# Side-chain substitutions in a minibinder against DNA polymerase III subunit psi

The target is the psi subunit of DNA polymerase III from Agarivorans, or possibly one domain of it.

Target sequence: MMIDKQARQYLQEMDIDVWLKRATPVSKTLRASQSWPLVLIIEPAVLEQHLALFKGIVAAMKLEWADIHICSAAHFPEAIDSWVLWADPLNTAPKHSKILFCDPQQLASDKQAKRILWQQICAQILKQA

The binding site is mostly helical. Target residues Ile57, Ala59, Ala60, Trp118 and Cys122 provide a nonpolar surface, accompanied by the charged Lys55, Lys62 and Glu64 and by a basic cluster of Lys111, Lys114 and Arg115. The binder is an 85-residue miniprotein that meets this site with its third and fourth helices.

Starting binder sequence: SQLETIISIMEKFLAEVENPEKKLIDELERAVNSSTVLSDIQRDFGQLIVRALRSGKAPVDKITGMLSFLIDLLEEDVEEMKRNN

Predicted structure:
Amino acid sequence: MMIDKQARQYLQEMDIDVWLKRATPVSKTLRASQSWPLVLIIEPAVLEQHLALFKGIVAAMKLEWADIHICSAAHFPEAIDSWVLWADPLNTAPKHSKILFCDPQQLASDKQAKRILWQQICAQILKQA
Amino acid sequence: SQLETIISIMEKFLAEVENPEKKLIDELERAVNSSTVLSDIQRDFGQLIVRALRSGKAPVDKITGMLSFLIDLLEEDVEEMKRNN
Repeated sequence: MMIDKQARQYLQEMDIDVWLKRATPVSKTLRASQSWPLVLIIEPAVLEQHLALFKGIVAAMKLEWADIHICSAAHFPEAIDSWVLWADPLNTAPKHSKILFCDPQQLASDKQAKRILWQQICAQILKQA
Repeated sequence: SQLETIISIMEKFLAEVENPEKKLIDELERAVNSSTVLSDIQRDFGQLIVRALRSGKAPVDKITGMLSFLIDLLEEDVEEMKRNN
């Protein structure tokens, strides 16, 4: 029965969003800096072209778009323990153990590329077969 | 097939994301919950889509992205089944 898991996630997400909007200074400590559930590395112009795609992927991971950290390769945060989705094939990623790679243009046009990335997410991030 | 039925329903929602019909949402929910070919993760994702559609408040680009991504995953599964048949 999956009621307990879904109910807890739903309530936590609603409480966090409402609380963040009403108590801005305190709300930042609830989402500990540099401890995001996912870091997406992508150039702003590329993200704009593929926004629905990445919102779909993040939603499939059961994450809220507002909770992930999005930045360019040049602004990759140091000393993080978050999973990283490196969606910038033109720049070399730093050494980071929790990292997956994708090419946004290939993902957008190739269902096999989507399937391969999804299998990696399920096996490595979500720990499911 | 079951997957093609689910895909067809979701494509109808892509045509009119902002005003989803309750009857069609119920149909998607039944198809997702009763499917014998969806993986547990795919079923969870389908259930998230149903919940988002039923809320009436999810942003259009979020719903569009969720529908499009699951459709593409299921279409590749359908193509794989056809190659193995």

All structures and outcomes described here are computed from models of the complex, and none is measured. Substitutions always refer to the binder, and each variant is compared with the parent sequence, meaning the best design up to that point.

## 1. p.Lys62Trp

The helix 4 substitution p.Lys62Trp scores far below the parent sequence. Binder Lys62 forms a salt bridge with target Glu64, whereas the variant cannot be placed reliably on the target. Exchanging a flexible cation for a bulky, neutral ring probably removes a useful charge pair. Lysine stays.

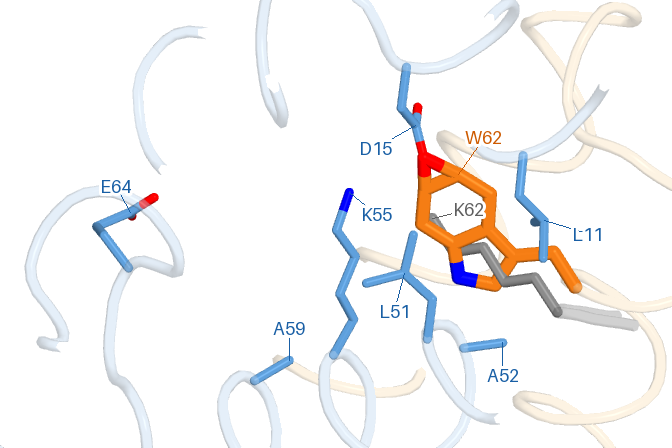
Close-up of p.Lys62Trp, with the old side chain in gray, the new one in orange and target residues, including Lys55, Ala59 and Glu64, in blue. These views use one predicted model apiece and draw its polar contacts as dashes; some don't hold up in repeat predictions, and the text doesn't count them.

## 2. p.Asp44Phe/p.Glu80Tyr

Predicted binding is much weaker with p.Asp44Phe/p.Glu80Tyr, and the pair is dropped. In the parent sequence, Asp44 on helix 3 lies against target Lys62 and pairs with its charge, while Glu80 on helix 4 pairs with target Arg115. Aromatic rings can replace neither salt bridge, and no dependable binding mode emerges. The cost cannot be divided between the two substitutions.

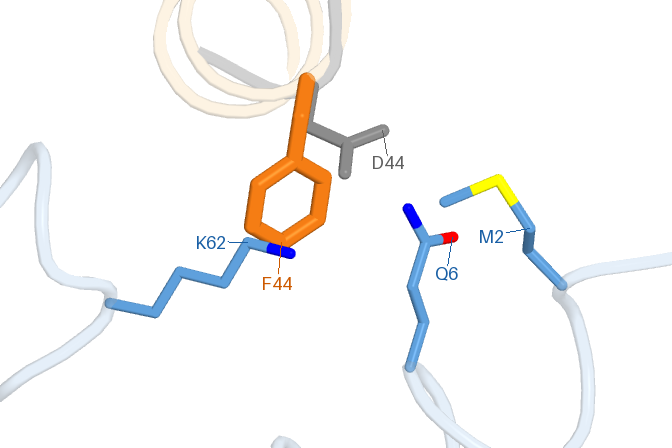
The p.Asp44Phe substitution, laid onto the earlier design's pose, with target Met2, Gln6 and Lys62.

## 3. p.Phe69Met/p.Leu73Ile

The helix 4 variant p.Phe69Met/p.Leu73Ile is predicted to bind far better and becomes the parent sequence. Binder Phe69 touches target Ile57, Ala60, Lys114 and Trp118, of which Met69 keeps Ile57 and Trp118. Binder Ile73 rests on Trp118, as the leucine does. Elsewhere, binder Phe45 gains contact with target Ala59 and Trp118, while binder Glu75 loses its packing against target Lys111 but retains the salt bridge.

A flexible methionine and a differently branched neighbour may let both helices settle better around the target tryptophan, although neither substitution can be credited alone.

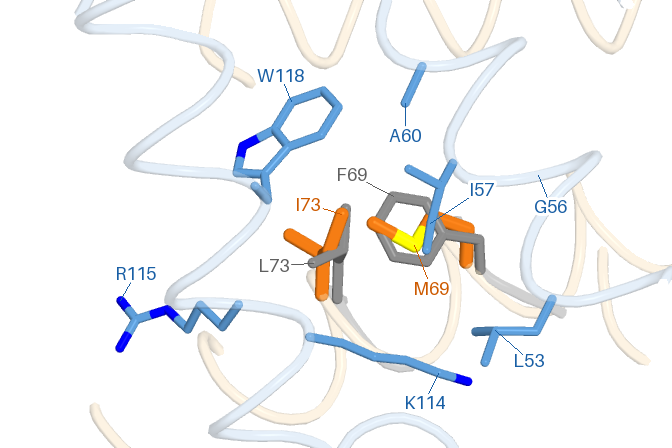
Close-up of p.Phe69Met/p.Leu73Ile with target residues including Ile57, Ala60, Lys114 and Trp118.

## 4. p.Asp61Glu

The p.Asp61Glu substitution in helix 4 is predicted to be harmful and is not kept. Binder Asp61 sits against target Lys55 and forms a salt bridge with it, whereas Glu61 lies against target Leu51 and Ala52. The extra methylene seems to carry the carboxylate away from its partner, so conserving a charge need not conserve its interaction.

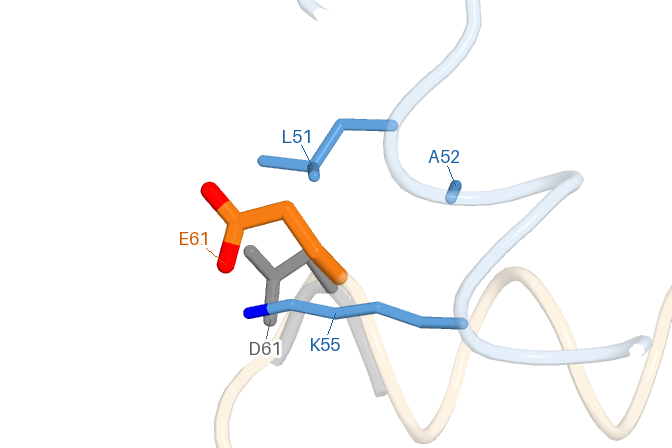
Close-up of p.Asp61Glu with target Leu51, Ala52 and Lys55.

## 5. p.Asp61Trp/p.Glu75Met

With p.Asp61Trp/p.Glu75Met, the design scores far below the parent sequence, which is retained. These helix 4 acids pair with target Lys55 and Lys111, respectively, and their uncharged replacements leave the binder's position uncertain. Lost charge complementarity and the bulk of tryptophan are both plausible causes.

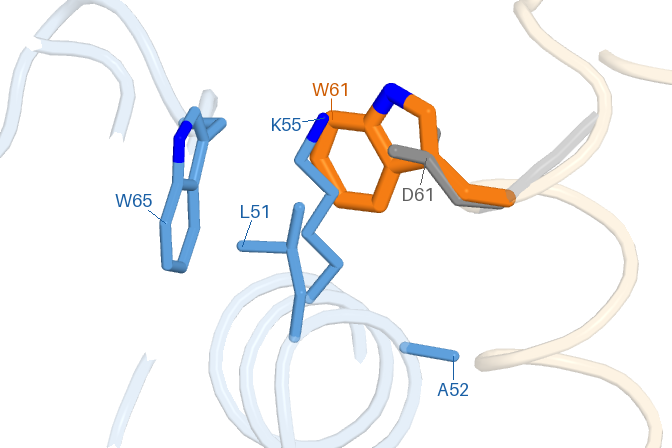
The p.Asp61Trp substitution, superimposed on the earlier design's pose, with target Leu51, Ala52, Lys55 and Trp65.

## 6. p.Phe45Leu/p.Glu80Tyr

The combination p.Phe45Leu/p.Glu80Tyr is predicted to bind far worse and is set aside. Phe45 on binder helix 3 covers target Ala59, Ala60 and Trp118, and binder Glu80 bridges to target Arg115. The variant yields no trustworthy complex. Leucine may underfill the nonpolar patch, but p.Glu80Tyr, shared with variant 2, could also account for the decline.

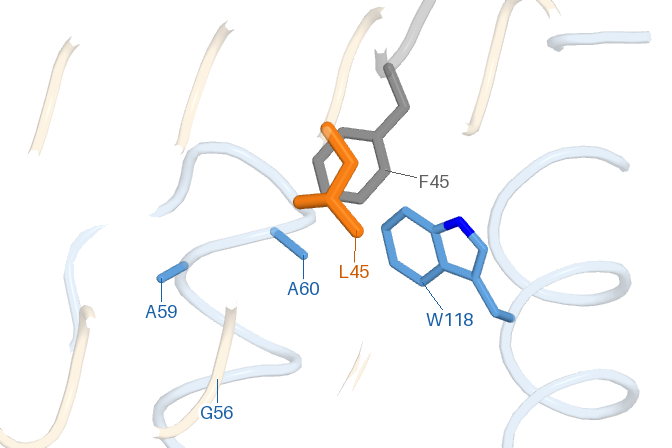
Close-up of p.Phe45Leu with target Gly56, Ala59, Ala60 and Trp118.

## 7. p.Asp44Gln/p.Ser68Trp

For p.Asp44Gln/p.Ser68Trp, predicted binding is much weaker, so the parent sequence stands. Glutamine lacks the charge with which binder Asp44 engages target Lys62, and Ser68 on binder helix 4 only grazes target Lys114. The new contacts cannot be assigned with confidence. Either the missing salt bridge or difficulty accommodating tryptophan could be responsible.

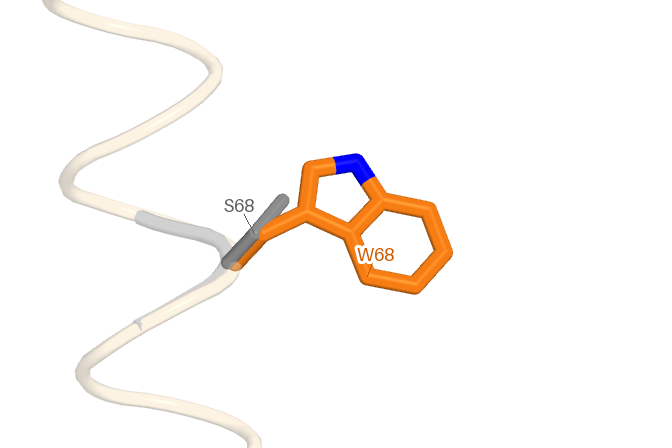
The p.Ser68Trp substitution, laid onto the earlier design's pose, with no target residue near enough to be drawn.

## 8. p.Gly65Phe/p.Glu76Tyr

The helix 4 pair p.Gly65Phe/p.Glu76Tyr is predicted to be very harmful and is discarded. Binder Gly65 lightly brushes target Ala52 and Gly56, while binder Glu76 lies along target Gln112 and Arg115. With both rings present, the model finds no convincing arrangement. Glycine may permit a close approach that phenylalanine obstructs, though the tyrosine could contribute as well.

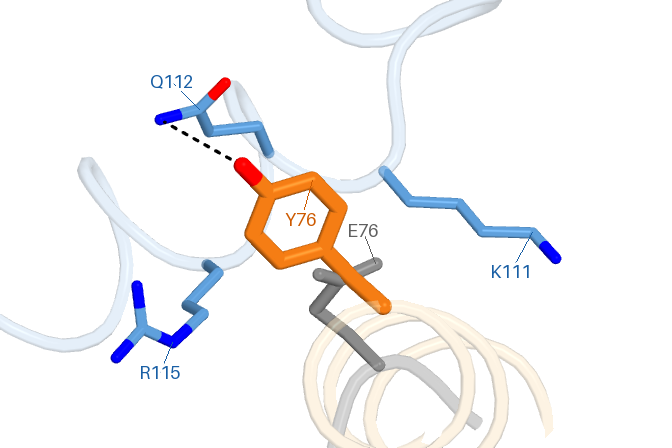
Close-up of p.Glu76Tyr with target Lys111, Gln112 and Arg115.

## 9. p.Asp72Tyr

On its own, p.Asp72Tyr scores far below the parent sequence. Asp72 on binder helix 4 contacts target Lys111 and Lys114 and forms a salt bridge with the latter, while the tyrosine variant has no well-defined placement. A short acid appears to suit this basic surface much better than a large neutral ring, and aspartate is retained.

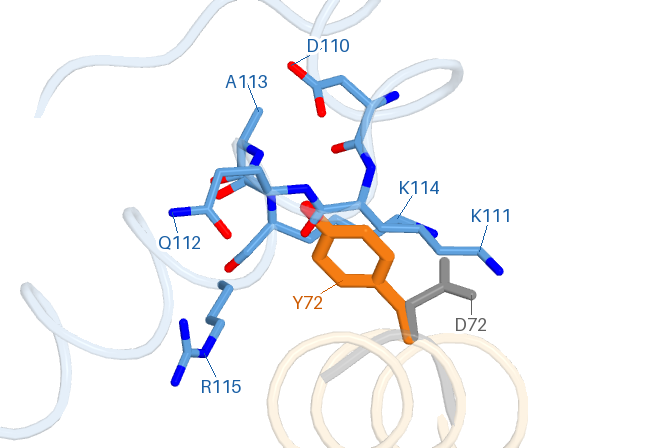
The p.Asp72Tyr substitution, overlaid on the earlier design's pose, with target residues Asp110 through Arg115.

## 10. p.Glu76Val

Predicted binding is stronger with p.Glu76Val, which joins the parent sequence. On helix 4, Val76 preserves the glutamate's contacts with target Gln112 and Arg115 and adds Lys111. Binder Leu48, Lys62 and Met69 also gain contact with target Lys62, Ala59 and Lys114, respectively, while binder Phe45 leaves Ala59.

Despite its basic surroundings, Glu76 has no salt bridge to lose. The position probably serves for packing, with valine fitting against the aliphatic stems of the target's long polar side chains.

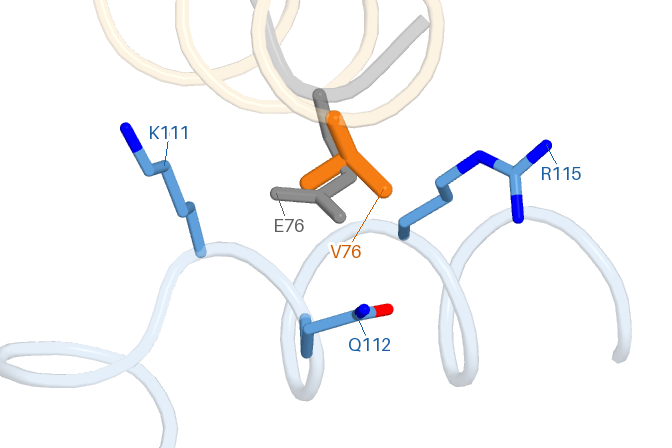
Close-up of p.Glu76Val with target Lys111, Gln112 and Arg115.

## 11. p.Asp72Leu/p.Glu79Lys

The variant p.Asp72Leu/p.Glu79Lys is predicted to bind much worse and is not carried forward. On binder helix 4, Asp72 pairs with target Lys114 and Glu79 with target Lys111. Removing one charge and reversing the other leaves no reliable docking geometry, possibly because the helix no longer complements the basic cluster. Variant 9 suggests that losing Asp72 might be enough.

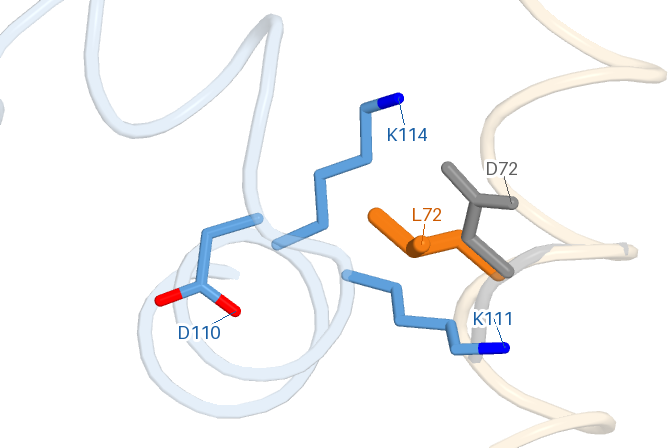
The p.Asp72Leu substitution, laid onto the earlier design's pose, with target Asp110, Lys111 and Lys114.

## 12. p.Phe45Glu

In helix 3, p.Phe45Glu scores far below the parent sequence, so phenylalanine stays. Binder Phe45 rests on target Ala60 and Trp118. Glu45 still touches Trp118 and hydrogen-bonds to it, but the Ala60 contact disappears, as does the salt bridge from binder Glu79 to target Lys111. A hydrogen bond probably cannot repay the cost of placing a charge on this nonpolar surface and giving up the ring.

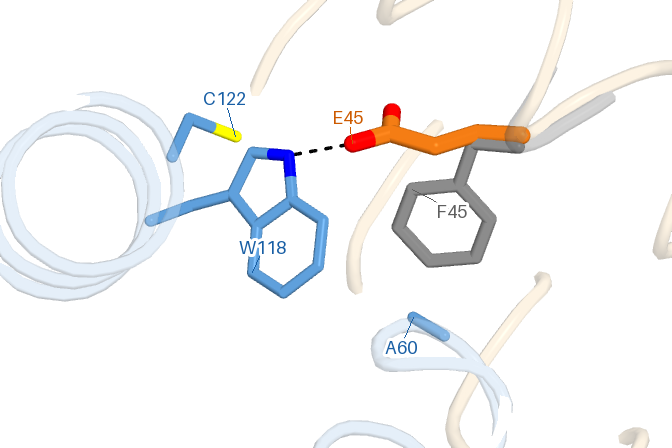
Close-up of p.Phe45Glu with target Ala60, Trp118 and Cys122.

## 13. p.Glu79Tyr

The p.Glu79Tyr substitution is predicted to be harmless but offers no clear gain, and it is not adopted. Binder Glu79, late in helix 4, forms a salt bridge with target Lys111, whereas Tyr79 makes no persistent contact. The bridge seems dispensable, perhaps because other binder acids lie near the same lysine.

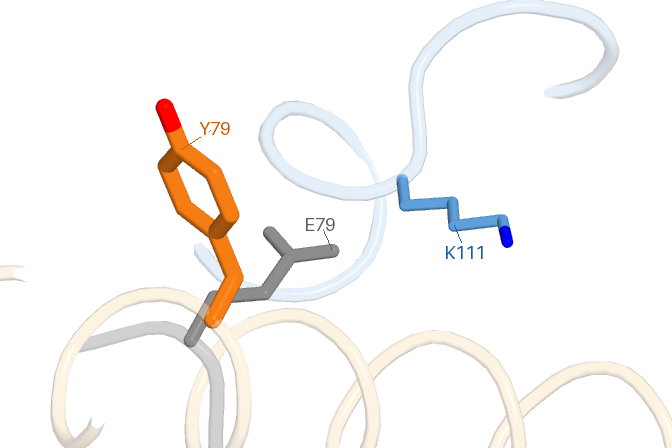
Close-up of p.Glu79Tyr with target Lys111.

## 14. p.Ile41His

The helix 3 variant p.Ile41His scores far above the parent sequence and replaces it. Binder Ile41 contacts target Trp118, Cys122 and Gln128. His41 keeps these, reaches target Leu126 and hydrogen-bonds to the backbone of Gln128. Binder Gln42 now meets Trp118 and binder Phe45 regains target Ala59, while binder Leu48 and Lys62 lose their respective contacts with target Lys62 and Ala59.

The flat, polar imidazole may suit this boundary between target helix and loop, although the contacts alone do not show which new interaction matters most.

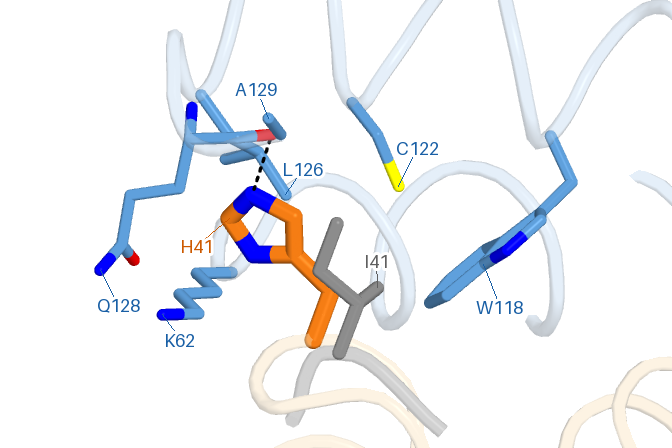
Close-up of p.Ile41His with target residues including Trp118, Cys122, Leu126 and Gln128.

## 15. p.Gln42Ser/p.Asp61Ser

Predicted binding is about the same with p.Gln42Ser/p.Asp61Ser, and the parent sequence is unchanged. On helix 3, Ser42 replaces the glutamine's packing against target Trp118 with a hydrogen bond. On helix 4, Ser61 still touches target Ala52 and exchanges the salt bridge to target Lys55 for a hydrogen bond. Binder His41 loses its bond to the target backbone, and binder Phe45 loses target Ala59.

Taken with variant 4, this suggests that position 61 needs a short polar group able to engage Lys55, though the two serines could have offsetting effects.

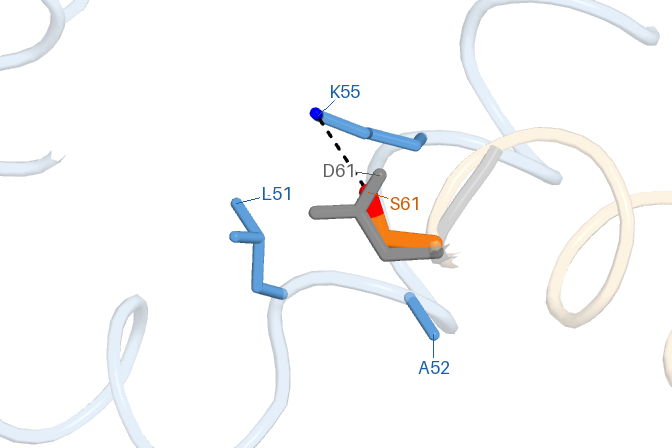
Close-up of p.Asp61Ser with target Leu51, Ala52 and Lys55.

## 16. p.Val76Leu

The helix 4 substitution p.Val76Leu scores roughly level with the parent sequence, and valine is kept. Both side chains contact target Lys111, Gln112 and Arg115, so either aliphatic residue appears to fit. Binder His41 loses both its packing and its hydrogen bond with target Gln128, and binder Met69 loses target Lys114. The advantage of histidine therefore seems not to rest on that hydrogen bond.

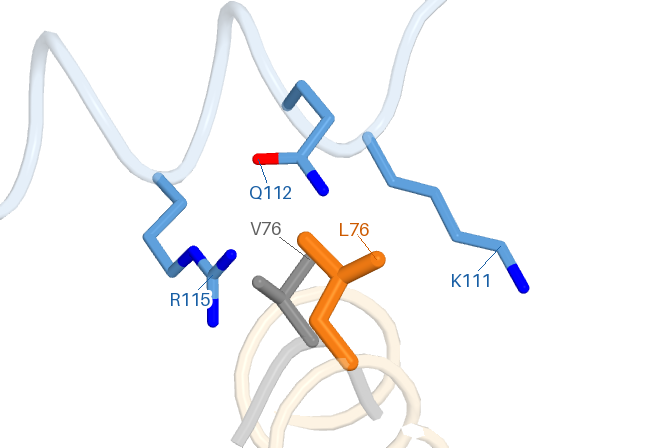
Close-up of p.Val76Leu with target Lys111, Gln112 and Arg115.

## The resulting design and the target's preferences

The best design carries p.Ile41His/p.Phe69Met/p.Leu73Ile/p.Glu76Val. It scores far above the starting design, and its interface is modelled with confidence.

Final binder sequence: SQLETIISIMEKFLAEVENPEKKLIDELERAVNSSTVLSDHQRDFGQLIVRALRSGKAPVDKITGMLSMLIDILEVDVEEMKRNN

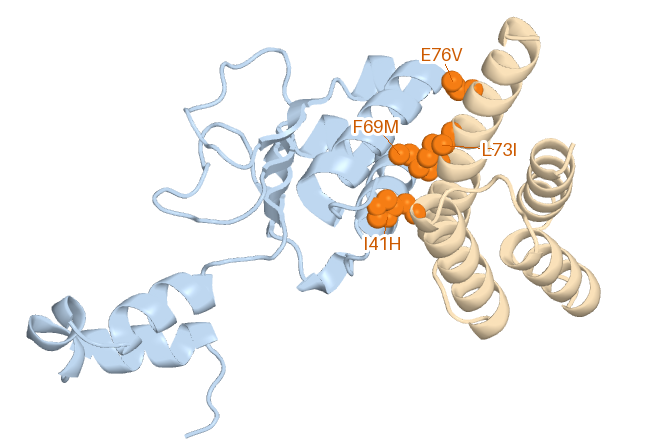
The whole final complex, with the target in pale blue, the binder in pale orange and the side chains that differ from the start as orange spheres.

The predictions favor a binder that packs closely around target Trp118 and the neighbouring nonpolar surface. On helix 3, this means histidine at position 41 and phenylalanine at 45. On helix 4, it means methionine at 69 with isoleucine at 73, supported only as a pair, and valine or leucine at 76, against the stems of the basic cluster.

Around this core, the predictions favor complementary polar groups: binder Lys62 facing target Glu64, binder Asp72 facing target Lys114, and aspartate, or possibly serine, at binder position 61 facing target Lys55. Keeping binder Asp44 and Glu80 is prudent, although each is changed only in double variants, while position 79 tolerates losing its acid. The changes to avoid are a negative charge at 45, a longer acid at 61, and bulky aromatic rings in place of the charged residues at 62 and 72. Rings at 44, 61, 65, 68, 76 and 80 are also suspect, but only on the evidence of paired substitutions.